A tyrosine on a helix of the target, an IS200/IS605 family transposase, marked one side of the binding site. Beside it lay strands bearing histidines and hydrophobic residues, bordered by charged loops. The binder was a helical miniprotein of 93 residues. All structures and outcomes were computed, and none was tested by experiment.

Target sequence: MGDNPQTWTRLRSTRHVKYWCAYHFVWVPKYRRDVLINGVREYAREVLSQILKELGCEPLALEVMPDHVHVFTICPPRHSPSYVARYLKGKSARKILQKFPELRARVKSGKLWSRSYFVATVGNVTADVVRKYVEEQWKHEED

Starting binder: DEMDREAIKVIEEVLETFDFSEEEREHFERVIRALRAGDKREAVKAIYDLTRFIIFYLADHGDELSEENQQLLLKLSTILLFVKRRLIKALQQ

Backbone model:
């Protein structure tokens, strides 16, 4: 029914239901360095948004803080969460280090991001809050 | 509002589930106080602080946590993200 957490993956077609998966990704810079500041922070936000569009994802929230990143996004079901996370982190690290080569001296291993990331699926954990935003977002876009 | 009530409910569940020090618990209680007071600017600051604590707690201890407890912390971080976005939007009006 409409209160089932799985309704969050409902697509916009009224005749055909397609599934989209919603994920909240969180990760940090290597060694928790405050490297995402000023121009780097702004560029990281831009790059991550562009990469999400390349994947066919629809970001609902994207927050870049000096020492961590949040991405809440709708993704096509063909992309596993691990694939999305690794693609986001890998490509963004390359682009950021290319634009700001001075960061290479500050990153000991040449890696911008910590190896790990955390992901929550929307389906069973945050139903009431996130469901309202996702459904309202899709309703407005149909109009 | 409904999002604020859900956030407080989940904060209390986390505090009952995890054995935090008094200093660590203050991050959570600051959010509750700000939301109950309707103090939007303080709530945004407190949520940023708590979110940062949760993320670094997961980075430090995530390998030691059960999947259930890890997901509880991630659930809270997700709710806090949307509460913060609503509050920031309200402050810009």

The starting binder met the site mainly through its third and fourth helices. Each mutant was made from, and compared with, the best design so far, called the template.

## Mutant 1

With Gln71 to Lys, predicted binding went down. Gln71, on the fourth helix, had hydrogen-bonded to the backbone of target Val119, whereas the mutant could not be placed reliably. Lysine cannot accept a hydrogen bond and may have been a poor stand-in for the amide.

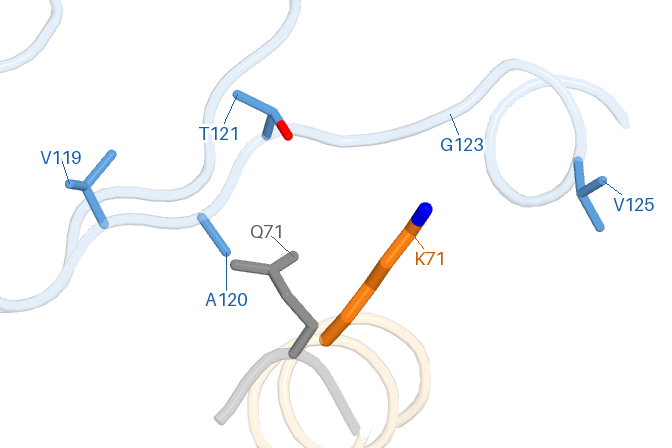
Gln71 to Lys near target Val119 and Ala120, with the old side chain gray, the new one orange and target residues blue. The close-ups each come from a single predicted structure, whose polar contacts are dashed; a bond that most other predictions lack is treated as absent in the text.

## Mutant 2

Predicted affinity improved after Phe56 to His and Leu74 to Met. On the third helix, His56 traded packing against target Arg32 and Asp67 for a hydrogen bond to Asp67. Met74 kept the leucine's contacts with target Phe118 and Ala120 and also reached His24, Val26 and Val119. A polar ring plausibly suited the charged loops, and a flexible chain the strands. Both were carried forward, their shares of the gain unresolved.

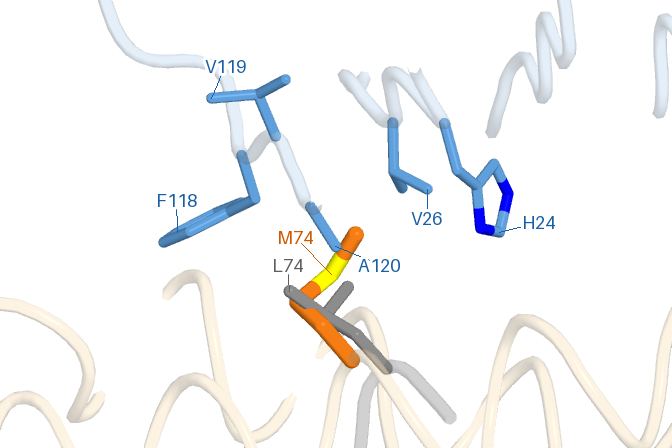
Leu74 to Met among target His24, Val26, Phe118, Val119 and Ala120.

## Mutant 3

Weaker binding was computed for Leu81 to His. The leucine, on the fourth helix, had rested on target His24, Ala61, Glu63 and His70. Histidine hydrogen-bonded to Glu63 and touched Phe72 but left the others, suggesting that the new bond did not repay the lost packing.

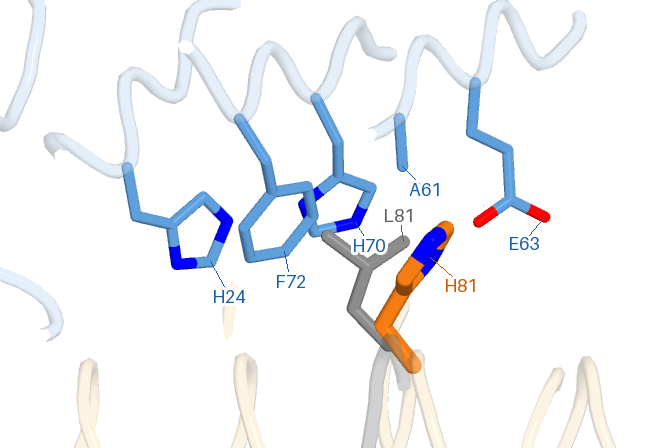
Leu81 to His near target His24, Ala61, Glu63, His70 and Phe72.

## Mutant 4

For Tyr48 to Phe with Arg52 to Met, predicted binding became much worse. On the third helix, Tyr48 had lain against target Met65, and Arg52 had formed salt bridges with target Asp34 and Asp67. No dependable binding mode emerged. Losing the positive charge was a plausible cause, although the missing hydroxyl could not be excluded.

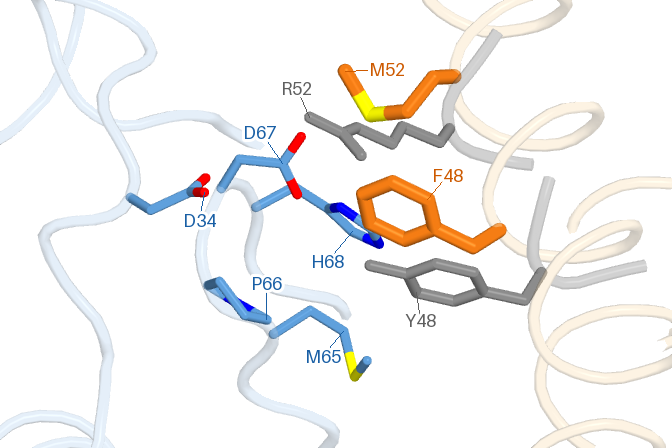
Tyr48 to Phe and Arg52 to Met near target Asp34, Met65 and Asp67.

## Mutant 5

With Thr51 to Asp, predicted binding rose sharply. The threonine, on the third helix, had only grazed target His68 and His70. Aspartate hydrogen-bonded to both and packed against His70, probably because its carboxylate could accept bonds from both rings. The substitution joined the template.

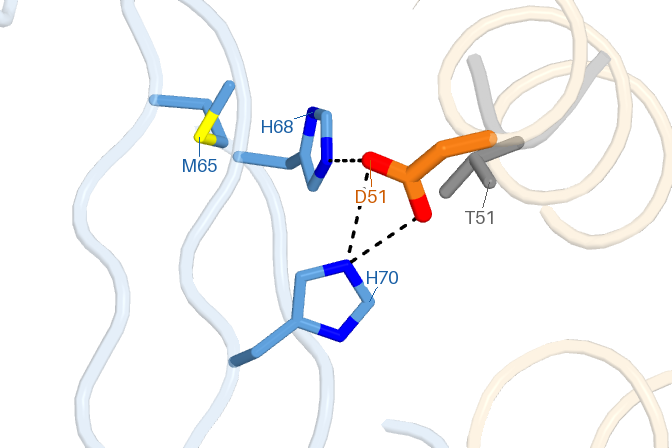
Thr51 to Asp beside target Met65, His68 and His70.

## Mutant 6

Predicted affinity was greatly reduced after Glu6 to Thr and Phe82 to Tyr. Thr6, on the first helix, nearly lost touch with target Val125. Phe82, on the fourth, had nestled among target Ala61, Phe72, Val130 and Tyr133, but tyrosine met only Val129 and Tyr133. Its hydroxyl may have fitted this hydrophobic pocket poorly, though either substitution could have contributed.

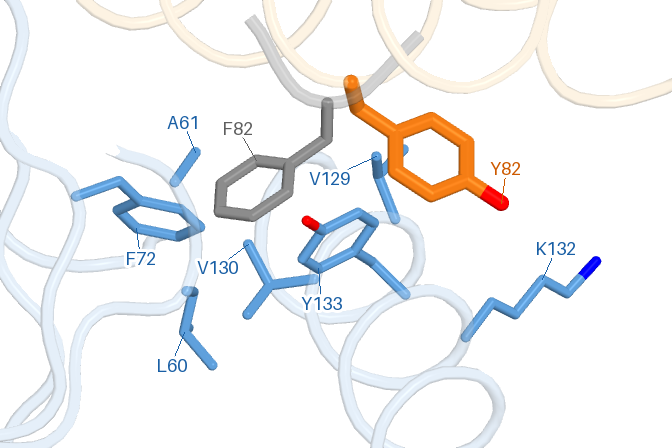
Phe82 to Tyr near target Ala61, Phe72, Val129, Val130 and Tyr133.

## Mutant 7

Much weaker binding was computed for Thr78 to Tyr with Phe82 to Tyr. Thr78 had hydrogen-bonded to target His24 and contacted Phe72 and Thr126. The binder shifted, leaving Tyr78 against target Val129 and Tyr82 just brushing it. The enlarged side chains, a helical turn apart, probably could not both be accommodated.

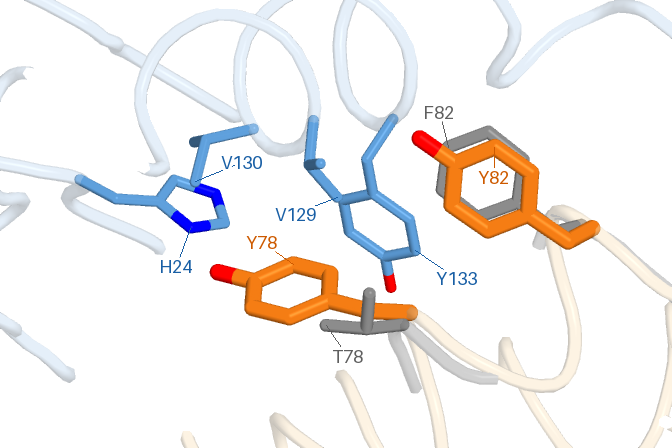
Thr78 to Tyr and Phe82 to Tyr near target His24, Val129 and Tyr133, with the old binder laid onto the new pose.

## Mutant 8

For Phe82 to Glu, predicted binding became far worse. Of the phenylalanine's partners on the target, glutamate retained only Phe72, and the binder's first helix lost contacts with target Val125 and Lys132. A charge was presumably costly in so hydrophobic a pocket.

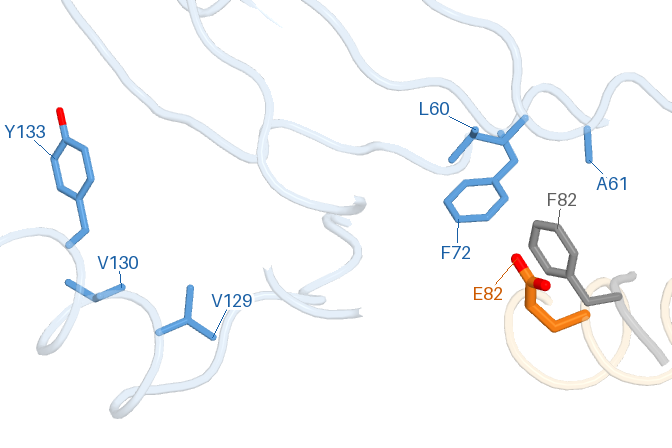
Phe82 to Glu near target Ala61, Phe72, Val130 and Tyr133.

## Mutant 9

With Lys75 to Pro and Leu81 to Phe, predicted binding fell steeply. Proline largely gave up the lysine's contact with target Val125 and may have distorted the fourth helix. Phe81 exchanged target His24 for Phe72, while binder Asp51 lost its bond to target His68. The effects of the substitutions could not be separated.

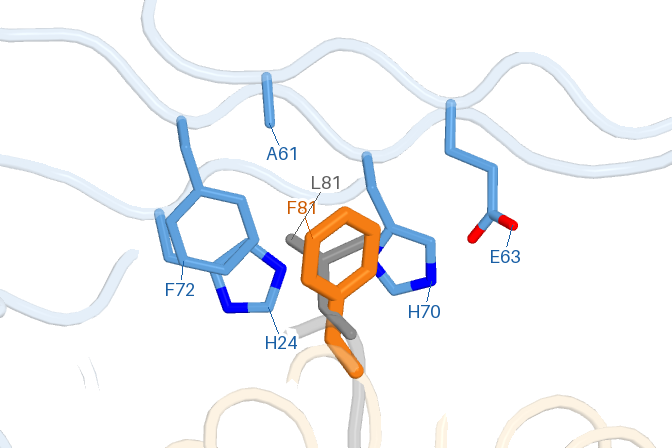
Leu81 to Phe among target His24, Ala61, Glu63, His70 and Phe72.

## Mutant 10

Predicted affinity improved after Ala59 to Asp and Arg86 to Met. Ala59, on the third helix, had scarcely reached target Phe118. Aspartate formed a salt bridge with target Arg32, which also gained a backbone hydrogen bond with binder His56. Met86, on the fourth helix, gave up a salt bridge to target Glu136 and packed against Tyr133 and Glu136. Charge pairing, nonpolar packing or both may have helped, and both substitutions entered the template.

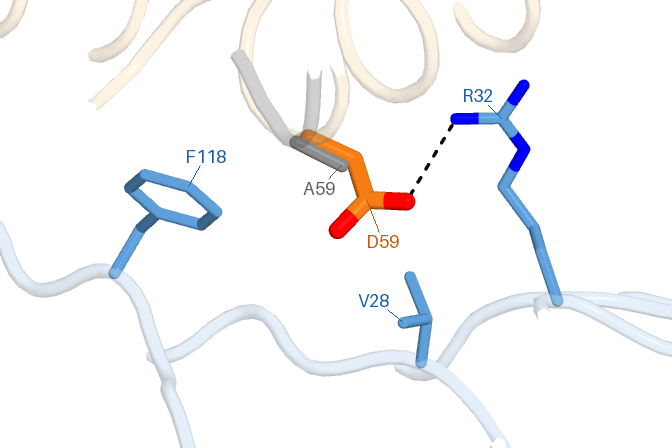
Ala59 to Asp near target Val28, Arg32 and Phe118.

## Mutant 11

Weaker binding was computed for Asp51 to Asn with Gln93 to Asn. Asn51 lost the hydrogen bonds to target His68 and His70, hinting that a neutral amide could not replace the carboxylate. At the binder's C-terminus, the shorter Asn93 lost the bond to target His140, which may also have mattered.

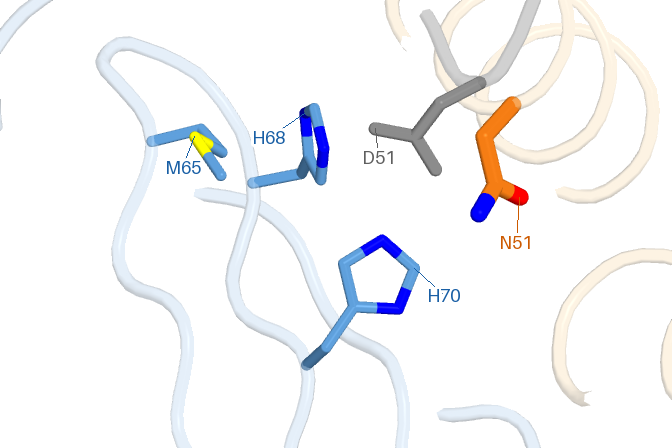
Asp51 to Asn beside target Met65, His68 and His70.

## Mutant 12

For Ser77 to Ile with Lys89 to Gln, both on the fourth helix, predicted binding worsened. Gln89 kept the hydrogen bond to target Gln137 but not the packing. Ile77 pressed on target His24, which serine had hardly met. Its bulk may have crowded its neighbors, since binder Leu81 parted from His24, and binder Asp51 and Ile55 stopped packing against target His70.

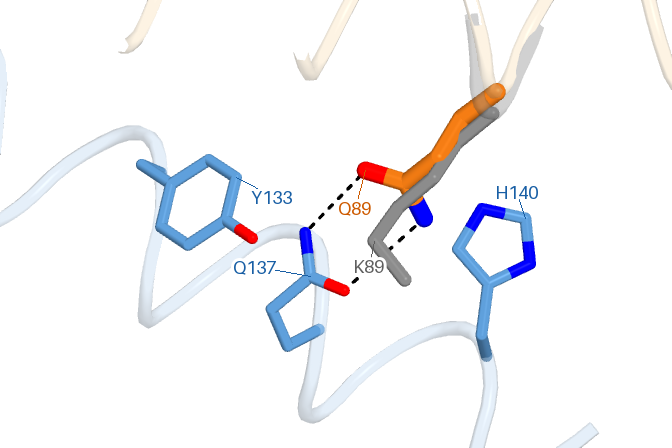
Lys89 to Gln near target Tyr133, Gln137 and His140.

## Mutant 13

With Asp51 to Leu, predicted binding dropped markedly. Leucine could not hydrogen-bond to target His68 or His70 and made only marginal contact with the latter. Together with the threonine and asparagine results, this pointed to a preference for a carboxylate.

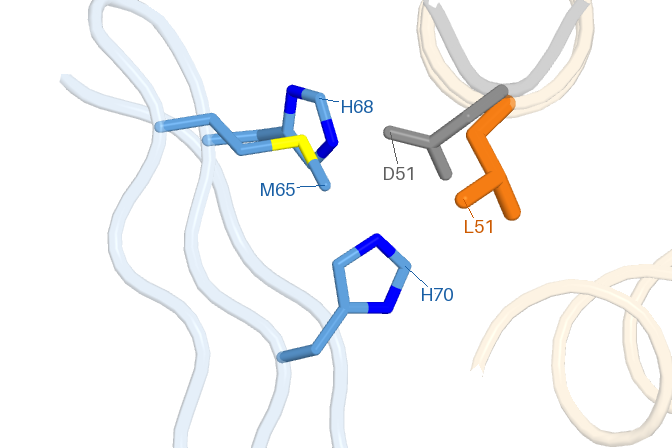
Asp51 to Leu beside target Met65, His68 and His70.

## Mutant 14

Predicted affinity was reduced after Leu58 to Gln and Phe82 to Leu. Gln58, on the third helix, still lay against target Phe118, though with a more polar surface. Leu82 kept target Phe72, Val130 and Tyr133 but no longer reached Leu60 or Ala61. It may have underfilled the pocket, although its effect was not isolated.

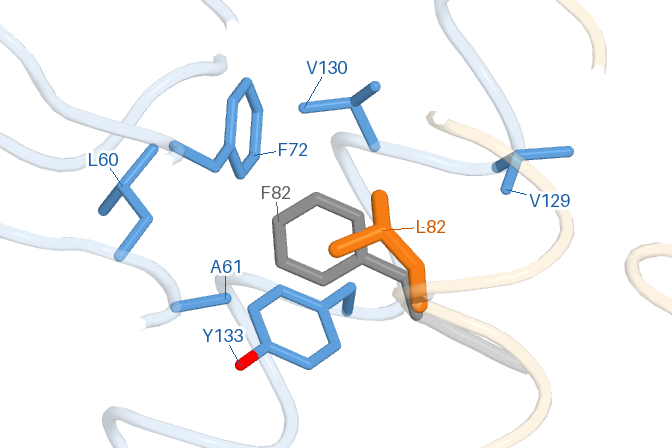
Phe82 to Leu among target Leu60, Ala61, Phe72, Val130 and Tyr133.

## Mutant 15

Far weaker binding was computed for Ile55 to Phe with Gln71 to Met. Ile55 had sat against target Val26, His68 and His70. Phenylalanine left His70 and spread toward Trp27, Val28 and Phe118, possibly displacing binder His56 from target Arg32. Met71 lost the bond to the backbone of target Val119 and found no stable partner. Either crowding or the missing amide could have been responsible.

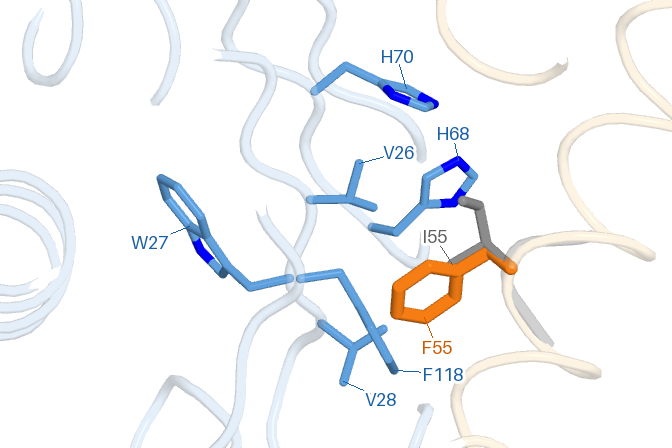
Ile55 to Phe near target Val26, Trp27, Val28, His68, His70 and Phe118.

## Mutant 16

For Phe82 to Tyr alone, predicted binding worsened. Tyrosine left the pocket and held no consistent contact with the target, and binder Ile79, Met86 and Lys89 lost interactions with the target's helix. The added hydroxyl thus appeared sufficient to unsettle this region.

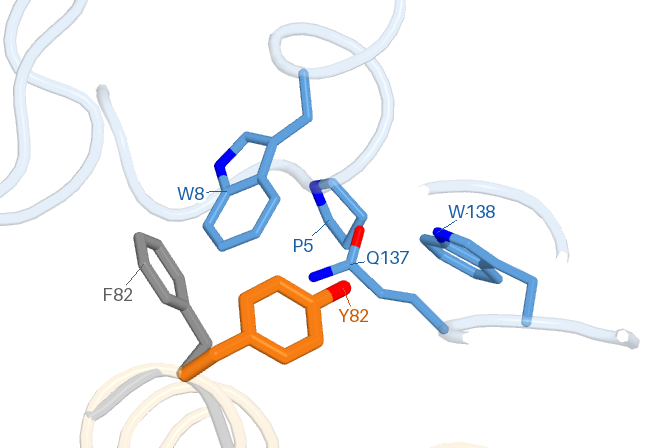
Phe82 to Tyr with target Pro5, Trp8, Gln137 and Trp138, the old binder laid onto the new pose.

## Mutant 17

With Arg85 to Phe and Met86 to Phe, predicted binding went down. Arg85 had packed against target Ala61 and Tyr133, formed a salt bridge with Glu63 and hydrogen-bonded to Tyr133. Phe85 kept only the Tyr133 packing. Phe86 added contact with target Lys132, but binder Lys89 parted from target Gln137. The rings probably could not compensate for the lost polar bonds.

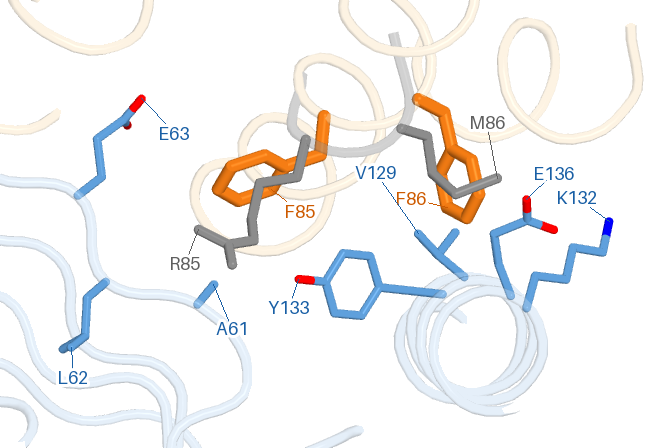
Arg85 to Phe and Met86 to Phe near target Ala61, Glu63, Lys132, Tyr133 and Glu136.

## Final design and site preferences

The best design was mutant 10, which carried Thr51 to Asp, Phe56 to His, Ala59 to Asp, Leu74 to Met and Arg86 to Met. Its interface was modelled with confidence, and it was predicted to bind far better than the starting binder.

Final binder: DEMDREAIKVIEEVLETFDFSEEEREHFERVIRALRAGDKREAVKAIYDLDRFIIHYLDDHGDELSEENQQLLMKLSTILLFVKRMLIKALQQ

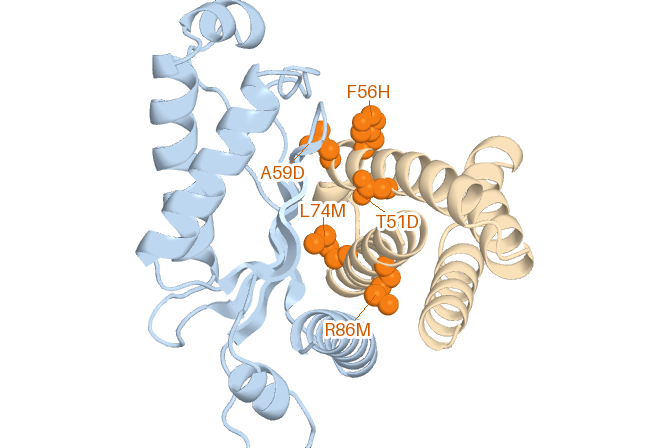
The final complex, with the target pale blue, the binder pale orange and side chains that differ from the start as orange spheres.

The single substitutions gave the clearest guidance. The predictions favored a carboxylate at binder position 51 facing target His68 and His70, and phenylalanine at 82 in the pocket between target Phe72 and Tyr133. They also favored leucine at 81 across the strands and glutamine at 71 against the backbone of target Val119.

Evidence from paired substitutions was less direct. It supported binder Arg52, His56 and Asp59 against the charged loops bearing target Asp67 and Arg32, methionine at 74 and 86 for flexible packing, and Arg85 opposite target Glu63.

The predictions disfavored neutral residues at binder position 51, a hydroxyl or charge at 82, and histidine at 81. More tentatively, they argued against added bulk at 55, 77 and 78, and against proline in the fourth helix.